Side-chain replacements in a minibinder against a VOC family protein

The target is a VOC family protein from Actinomycetota, or possibly one domain of it. The site of interest combines a helix carrying both charged and nonpolar side chains with nearby strands and loops.

Target sequence: MVSIDHVAIAAIDLDRAAARLLDEVGLASVPGGRHPRWGTANRIVPLGDTYLELITVEDEMAATASVFGSAVVRAVSDGDRWLTWAVRDDRIDATAARLGLTVEAGERARPDGRVLRWRNAGTDDPGRAPELPFFIEWDGPESIHPGRTRIDHPSGARGIAWLELDGDPAVLDRWTDGAELPVRFSQGSGGIRAVVLRTPNGELVVR

Starting minibinder, 69 residues long: MASREDAAAELLAGLSRRRPGSALVVEAAPLDPNRVLVTITNRDRPEPRRYTYVYDLDDDYLKLVERRD

The predicted pose of the binder on its target:
């Protein structure tokens, strides 16, 4: 079974992206870490079982040497934008076999020196459409999950209610093997159009 | 953890660590034994914007209890 794990924003500058989210949307963020293999660094907007990720290129040479890092470089070419999203998958080897994907190990260091580890599939598939998620399976207890960092947001945001996607629902259905995901489709140029957050006062749309 | 102010500052301080003159400056000061006053200044604007929040420190939880202008 799969569920939304996180949604990533590719950003030219993490501090400026963090400032925009705080100023315009009332979302705080905390330092994440570095991902040396992708040449990236991130900040985390914790939302409980899910999170938003602000991700930027820190080491362009390393980034251009990897599929995922290259995607971040290309995504920020003319401004910040939604990059991709991930679904948490407790059967990632079976999913990868079904789709012909490679399962790769990932890791990043936290500011406190602890290392987060996971396995992911689909990040290295250059044919994966922007609206399709990659798959992730975390290594360790749920308490280490980036969304579980405990901080209140000024907006009151507590979780991802649903995603607005542009693309073919049937393609997503086949990709996720019929998983029920809180997504809605609209007409557009492809990819993620909005992330809708849950707050005590209703839904908060992040475009 | 030496103090509650230090905990709040470390959790939020990464906003200013990337370079001198960062777009966001996070400052924390004690308000009382259980609360910390956090000021976040957005300097990536022609006129800087300042946000002042009161956080209650409950173990590893930064609970927002008040916004001041």
């Amino acid at each position: 079974m799969v569920s939304i794990d996180h949604v990533a924003i590719a950003a030219i500058d993490l501090d400026r992206a963090a400032a925009r989210l705080l100023d315009e949307v009332g979302l705080a963020s905390v330092p994440g870490g570095r991902h040396p293999r992708w040449g990236t660094a991130n900040r985390i907007v914790p939302l409980g079982d899910t999170y938003l990720e602000l991700i930027t290129v820190e080491d362009e040479m390393a980034a251009t040497a990897s599929v995922f890092g290259s995607a971040v470089v290309r995504a920020v070419s003319d401004g910040d934008r939604w990059l991709t999203w991930a679904v948490r998958d407790d059967r990632i080897d079976a999913t990868a076999a079904r789709l012909g994907l490679t399962v790769e190990a990932g890791e990043r260091a936290r500011p406190d020196g602890r290392v987060l580890r996971w396995r992911n599939a689909g990040t290295d598939d250059p044919g994966r459409a922007p609206e399709l998620p990659f798959f992730i399976e975390w290594d360790g207890p749920e308490s280490i999950h980036p969304g579980r960092t405990r901080i209140d947001h000024p907006s009151g945001a507590r979780g991802i209610a649903w995603l607005e996607l542009d693309g073919d629902p049937a393609v997503l259905d086949r990709w996720t093997d019929g998983a029920e995901l809180p997504v809605r489709f609209s007409q557009g140029s492809g990819g993620i159009r909005a992330v809708v957050l849950r707050t005590p006062n209703g839904e908060l749309v992040v475009r | 953890m030496a103090s509650r102010e230090d905990a709040a500052a470390e959790l939020l301080a990464g906003l200013s660590r990337r370079r001198p003159g960062s777009a966001l400056v996070v400052e924390a000061a004690p308000l009382d034994p259980n609360r910390v006053l956090v000021t976040i200044t957005n300097r990536d604007r022609p006129e800087p914007r300042r946000y002042t929040y009161v956080y209650d420190l409950d173990d590893d939880y930064l609970k927002l209890v008040e916004r001041r202008d």

Every structure here is predicted, and each outcome is computed from the modelled interface, not measured.

What does Y53E do in the binder's third strand? The starting design has no reliable placement on the target, so Tyr53 has no assignable partners. The variant ranks worse. It has no reliable placement either, so contacts cannot explain why.

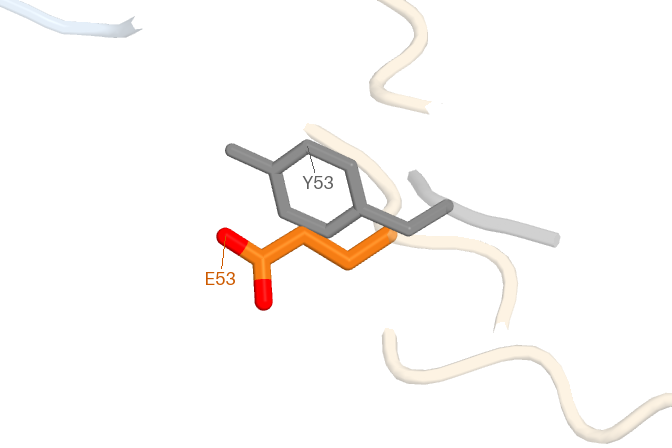
Y53E is shown with the old binder laid onto the new pose, the old side chain gray and the new orange; target residues, blue in close-ups, are too distant to draw. Here and below, any dashes link polar atoms that lie close in one sampled model; the discussion ignores those that don't recur across predictions.

How does the binder fare with A23E in a loop and Y55F in the third strand? Neither original residue has a defined contact. The pair underperforms in silico, and the pose stays uncertain.

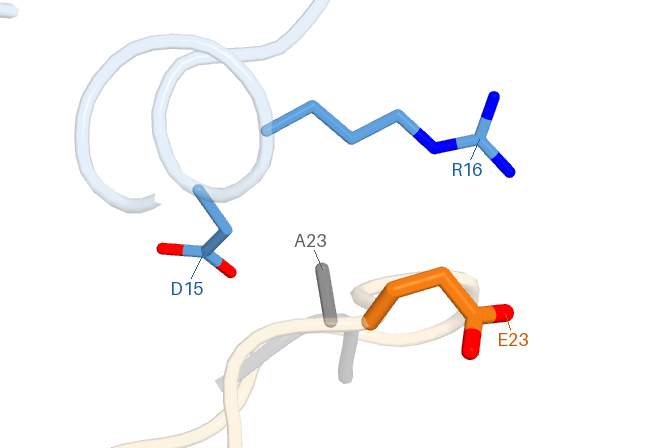
A23E appears with target Asp15 and Arg16.

What comes of L62R in the fourth strand, where Leu62 has no established partner? This replacement is computed to be unfavorable, again without a dependable pose to interpret.

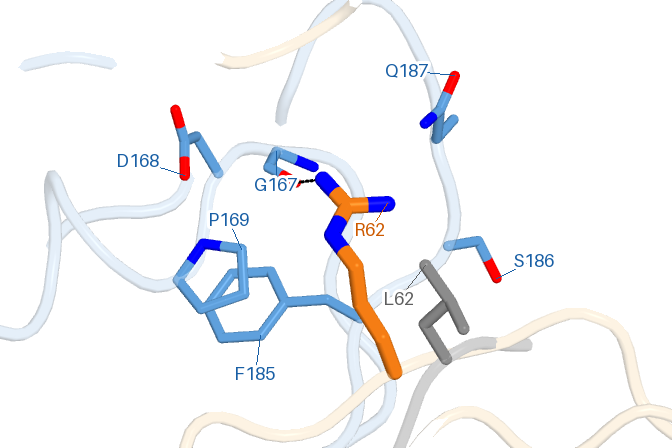
L62R is drawn with target Gly167 to Pro169 and Phe185 to Gln187, the old binder overlaid on the new pose.

What if D44N removes a negative charge from a binder loop? The partners of Asp44 are unknown at this stage. The variant ranks worse, and the model is too uncertain to suggest a cause.

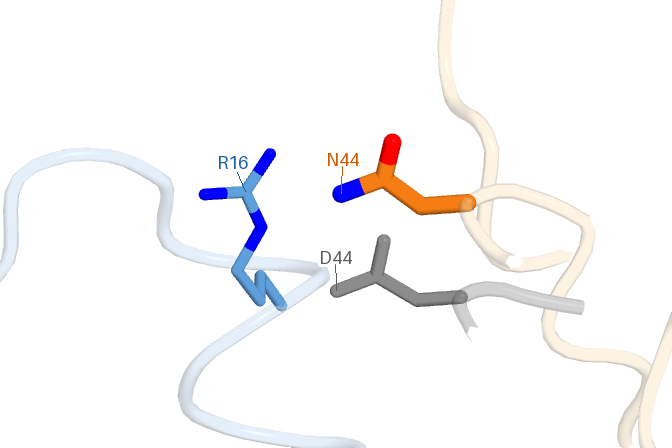
D44N is shown with target Arg16.

How do L62D and K63S affect the fourth strand, whose contacts are still undefined? Together they underperform in silico. They make the strand more negative, but no clear pose emerges.

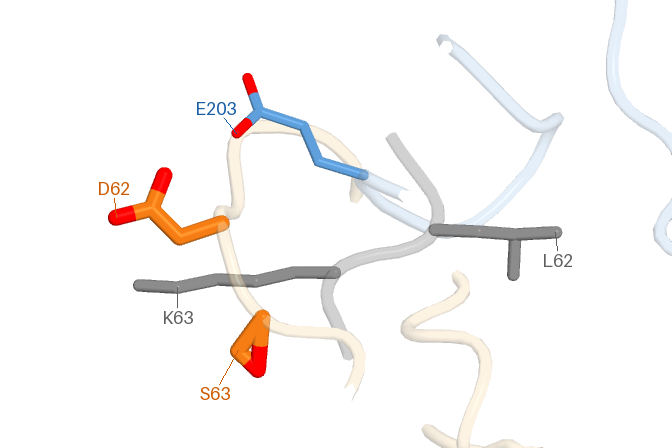
L62D and K63S appear with target Glu203, the old binder overlaid on the new pose.

What about Y61L and L64A, which shrink two other side chains on that strand, neither with known partners? The combination ranks worse, and its placement remains unresolved.

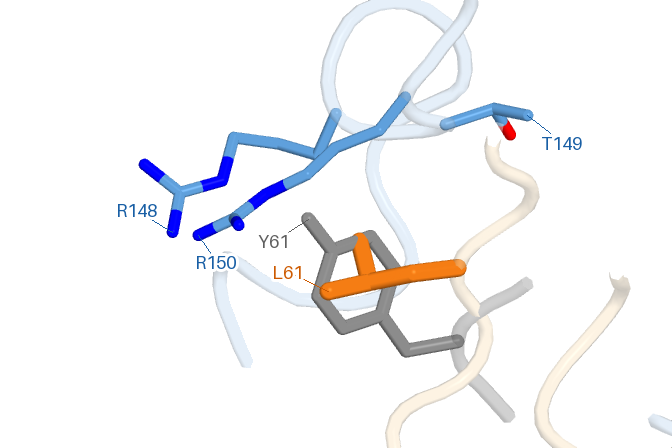
Y61L is drawn with target Arg148, Thr149 and Arg150, the old binder overlaid on the new pose.

What follows from pairing S22G in a loop with Y53F in the third strand? Neither Ser22 nor Tyr53 has a defined contact beforehand. The variant ranks about the same, so the starting design remains the best design so far. Gly22 grazes target Asp15 and Phe53 rests against target Pro154, without a net computed benefit.

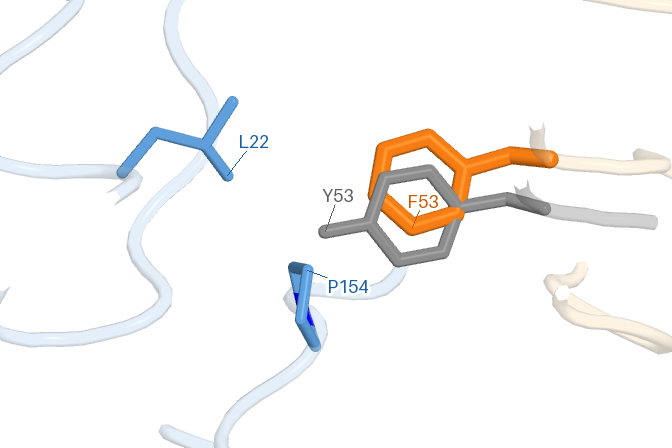
Y53F is shown with target Leu22 and Pro154.

What happens with A7R in the first helix and L15F in a loop? Ala7 and Leu15 likewise lack assignable partners. This variant ranks far better, and both replacements are carried forward. Phe15 lies against target Arg34, while Arg7 makes no lasting target contact. An aromatic ring against arginine may help settle the pose, but neither replacement is tested alone.

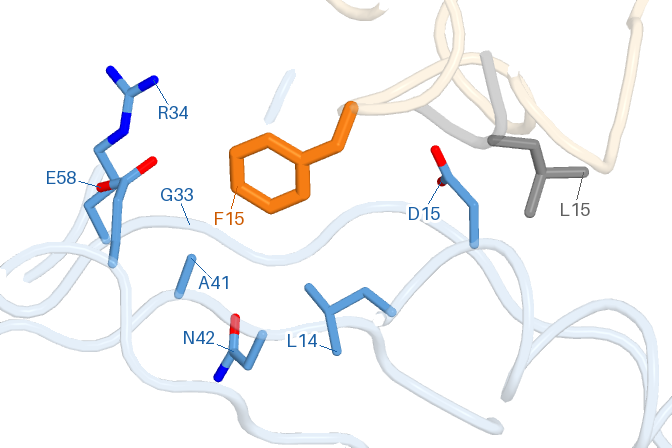
L15F appears among target residues including Asp15, Gly33 and Arg34, the old binder overlaid on the new pose.

How does the first helix respond to L11R? Leu11 only brushes target Val30 and Pro31. The variant outperforms the best design so far in silico and takes its place. Arg11 lightly touches the same residues plus target Thr149, and binder Ser16 gains a hydrogen bond to target Asp15. A flexible, charged side chain may suit this interface edge, though such light contacts explain little.

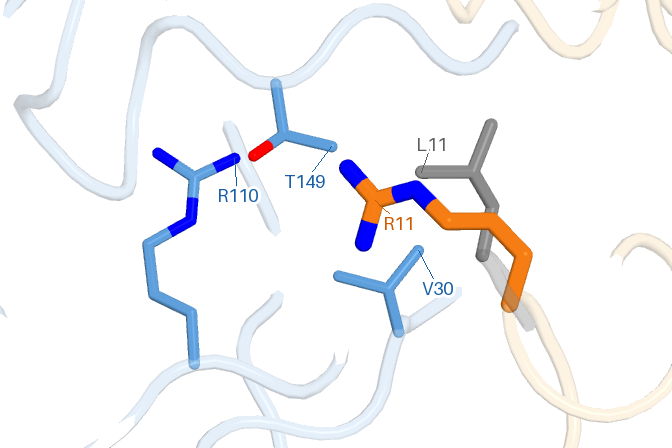
L11R is drawn with target Val30, Arg110 and Thr149.

What do L12D in the first helix and I40W in the second strand bring? Leu12 hydrogen-bonds through its backbone to target Arg43, and Ile40 sits against target Leu22. The result ranks far worse. Asp12 has no stable contact, while Trp40 meets target Ala28, Ser29 and Ile151, the last also touched by binder Tyr61. Binder Ala13 and Ser16 lose their hydrogen bonds to target Arg43 and Asp15, respectively. Either the new charge or the added bulk may displace the end of the binder's helix.

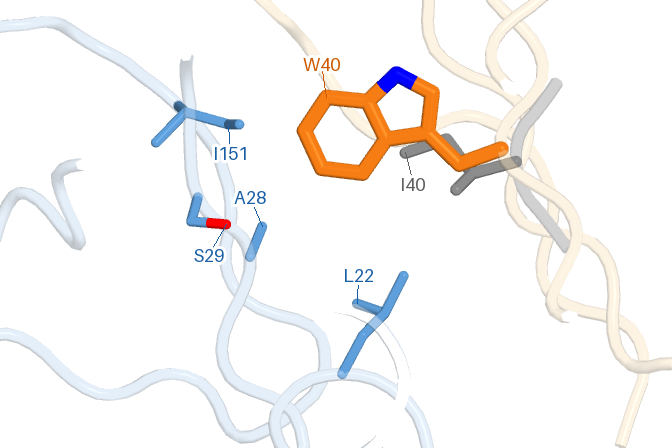
I40W is shown with target Leu22, Ala28, Ser29 and Ile151.

How do the loop replacements F15Y and N42E fare? Phe15 leans on target Arg34, while Asn42 contacts target Ala19 and hydrogen-bonds to target Asp23. The pair is computed to be unfavorable. Tyr15 holds no steady contact, and Glu42 puts a negative charge near that of Asp23. Binder Arg67 reaches target Pro154, but the hydrogen bonds from binder Leu12 and Ser16 disappear. Repulsion between the acids is a plausible cause, though it is not isolated.

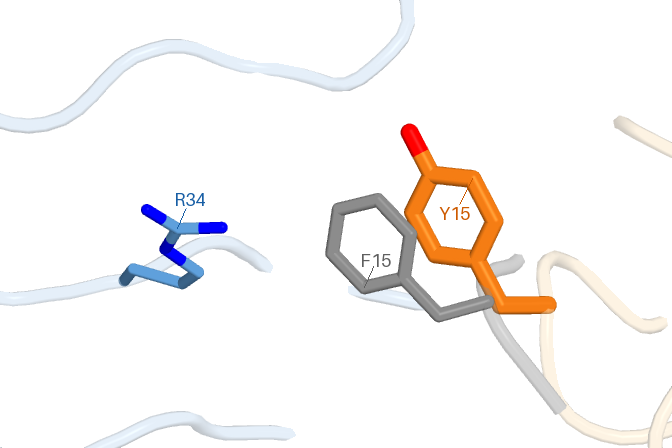
F15Y appears with target Arg34.

What is the effect of L24K in the first strand with Y51W in the third? Leu24 touches target Ala19. Tyr51 fits against target Leu22 and Pro154 and hydrogen-bonds to the target's Leu22 backbone and to Asp23. The variant underperforms in silico by a wide margin. Lys24 finds no regular partner, and Trp51 keeps the packing but neither hydrogen bond. Binder Leu12 and Ser16 also lose their hydrogen bonds. These losses probably outweigh a new salt bridge from binder Arg49 to target Asp23 and a hydrogen bond from binder Arg67 to the target's Pro154 backbone.

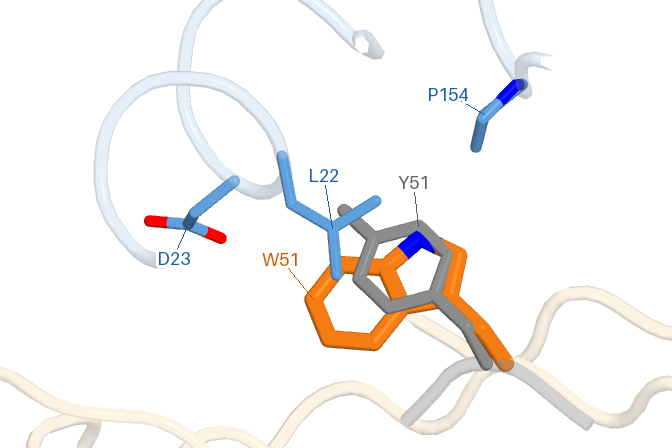
Y51W is drawn with target Leu22, Asp23 and Pro154.

What does L64V change in the fourth strand? Leu64 nestles against target Asp152 and Pro154, and its backbone hydrogen-bonds to Asp152. The variant ranks worse. Val64 keeps both Asp152 interactions but misses Pro154, suggesting that valine is too short, although packing also shifts elsewhere.

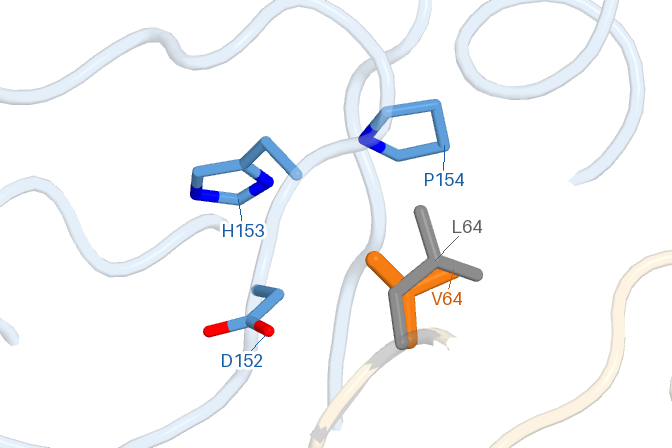
L64V is shown with target Asp152, His153 and Pro154.

What if F15Y is combined with another loop replacement, A23Y? Phe15 contacts target Arg34, and Ala23 contacts target Arg16. This variant ranks better and becomes the best design so far. Tyr15 again has no steady partner, but Tyr23 lies across target Ala18, Ala19 and Leu22 and hydrogen-bonds to both backbone and side chain of target Ser29. Binder Ser22 engages target Asp15 and Arg43, while binder Ser16 and Leu24 lose contacts. Tyr23 is the likelier contributor, matching its ring to a nonpolar patch and its hydroxyl to a polar neighbor, but it is not tested alone.

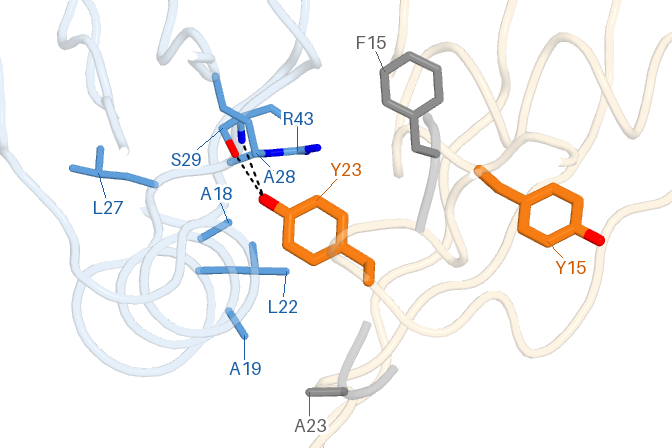
A23Y and F15Y appear with target residues including Ala18, Ala19, Leu22, Ser29 and Arg43, the old binder overlaid on the new pose.

How does R11Y play out in the first helix? Arg11 skims target Val30, Pro31, Pro111 and Thr149. The replacement is computed to be strongly unfavorable. Tyr11 keeps these faint contacts except the one with Pro111, which hardly explains so large a drop. Arginine's charge or flexibility may matter, since it also outranks leucine here.

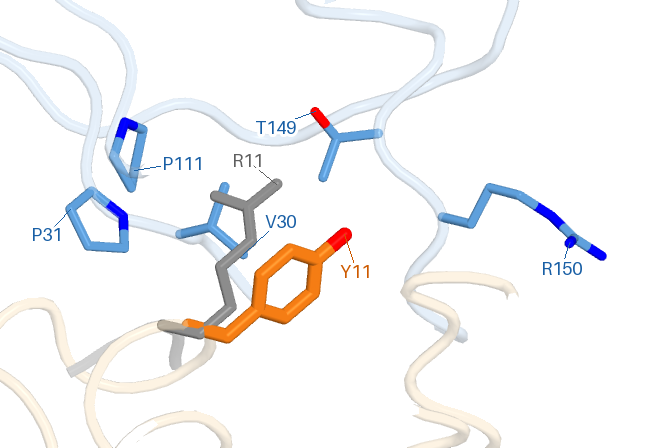
R11Y is drawn with target Val30, Pro31, Pro111, Thr149 and Arg150.

The best design overall carries A7R, L11R, L15Y and A23Y. It ranks far better than the start, and its interface is confidently predicted.

Final sequence: MASREDRAAERLAGYSRRRPGSYLVVEAAPLDPNRVLVTITNRDRPEPRRYTYVYDLDDDYLKLVERRD

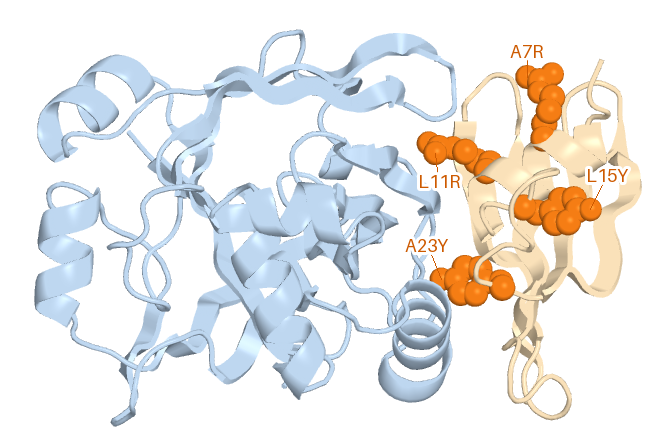
The whole final complex shows the target in pale blue and the binder in pale orange, with side chains that differ from the start as orange spheres.

The predictions favor a binder that meets the target's helix with side chains able both to pack and to hydrogen-bond. Tyrosines at binder positions 23 and 51 share target Leu22 while bonding to target Ser29 and Asp23, respectively. Around them, binder Ser22 bonds to target Asp15 and Arg43, neutral Asn42 bonds to target Asp23, and acidic Asp44 forms a salt bridge with target Arg16. The binder's backbone at Leu12 and Ala13 also holds target Arg43, and arginine is the preferred residue of those tried at position 11.

Along the target's loop from Arg150 to Pro154, the favored design pairs backbone to backbone through binder Leu62, packs with Leu62, Leu64 and Arg67, and adds both packing and hydrogen bonds through Tyr53 and Tyr61. The predictions argue against shortening binder Leu64 or placing tyrosine at 11 and, in the starting design, against glutamate at 53, arginine at 62 or asparagine at 44. Less certainly, because these replacements come in pairs, they discourage acids at binder positions 12 and 42, lysine at 24, and tryptophan at 40 or 51.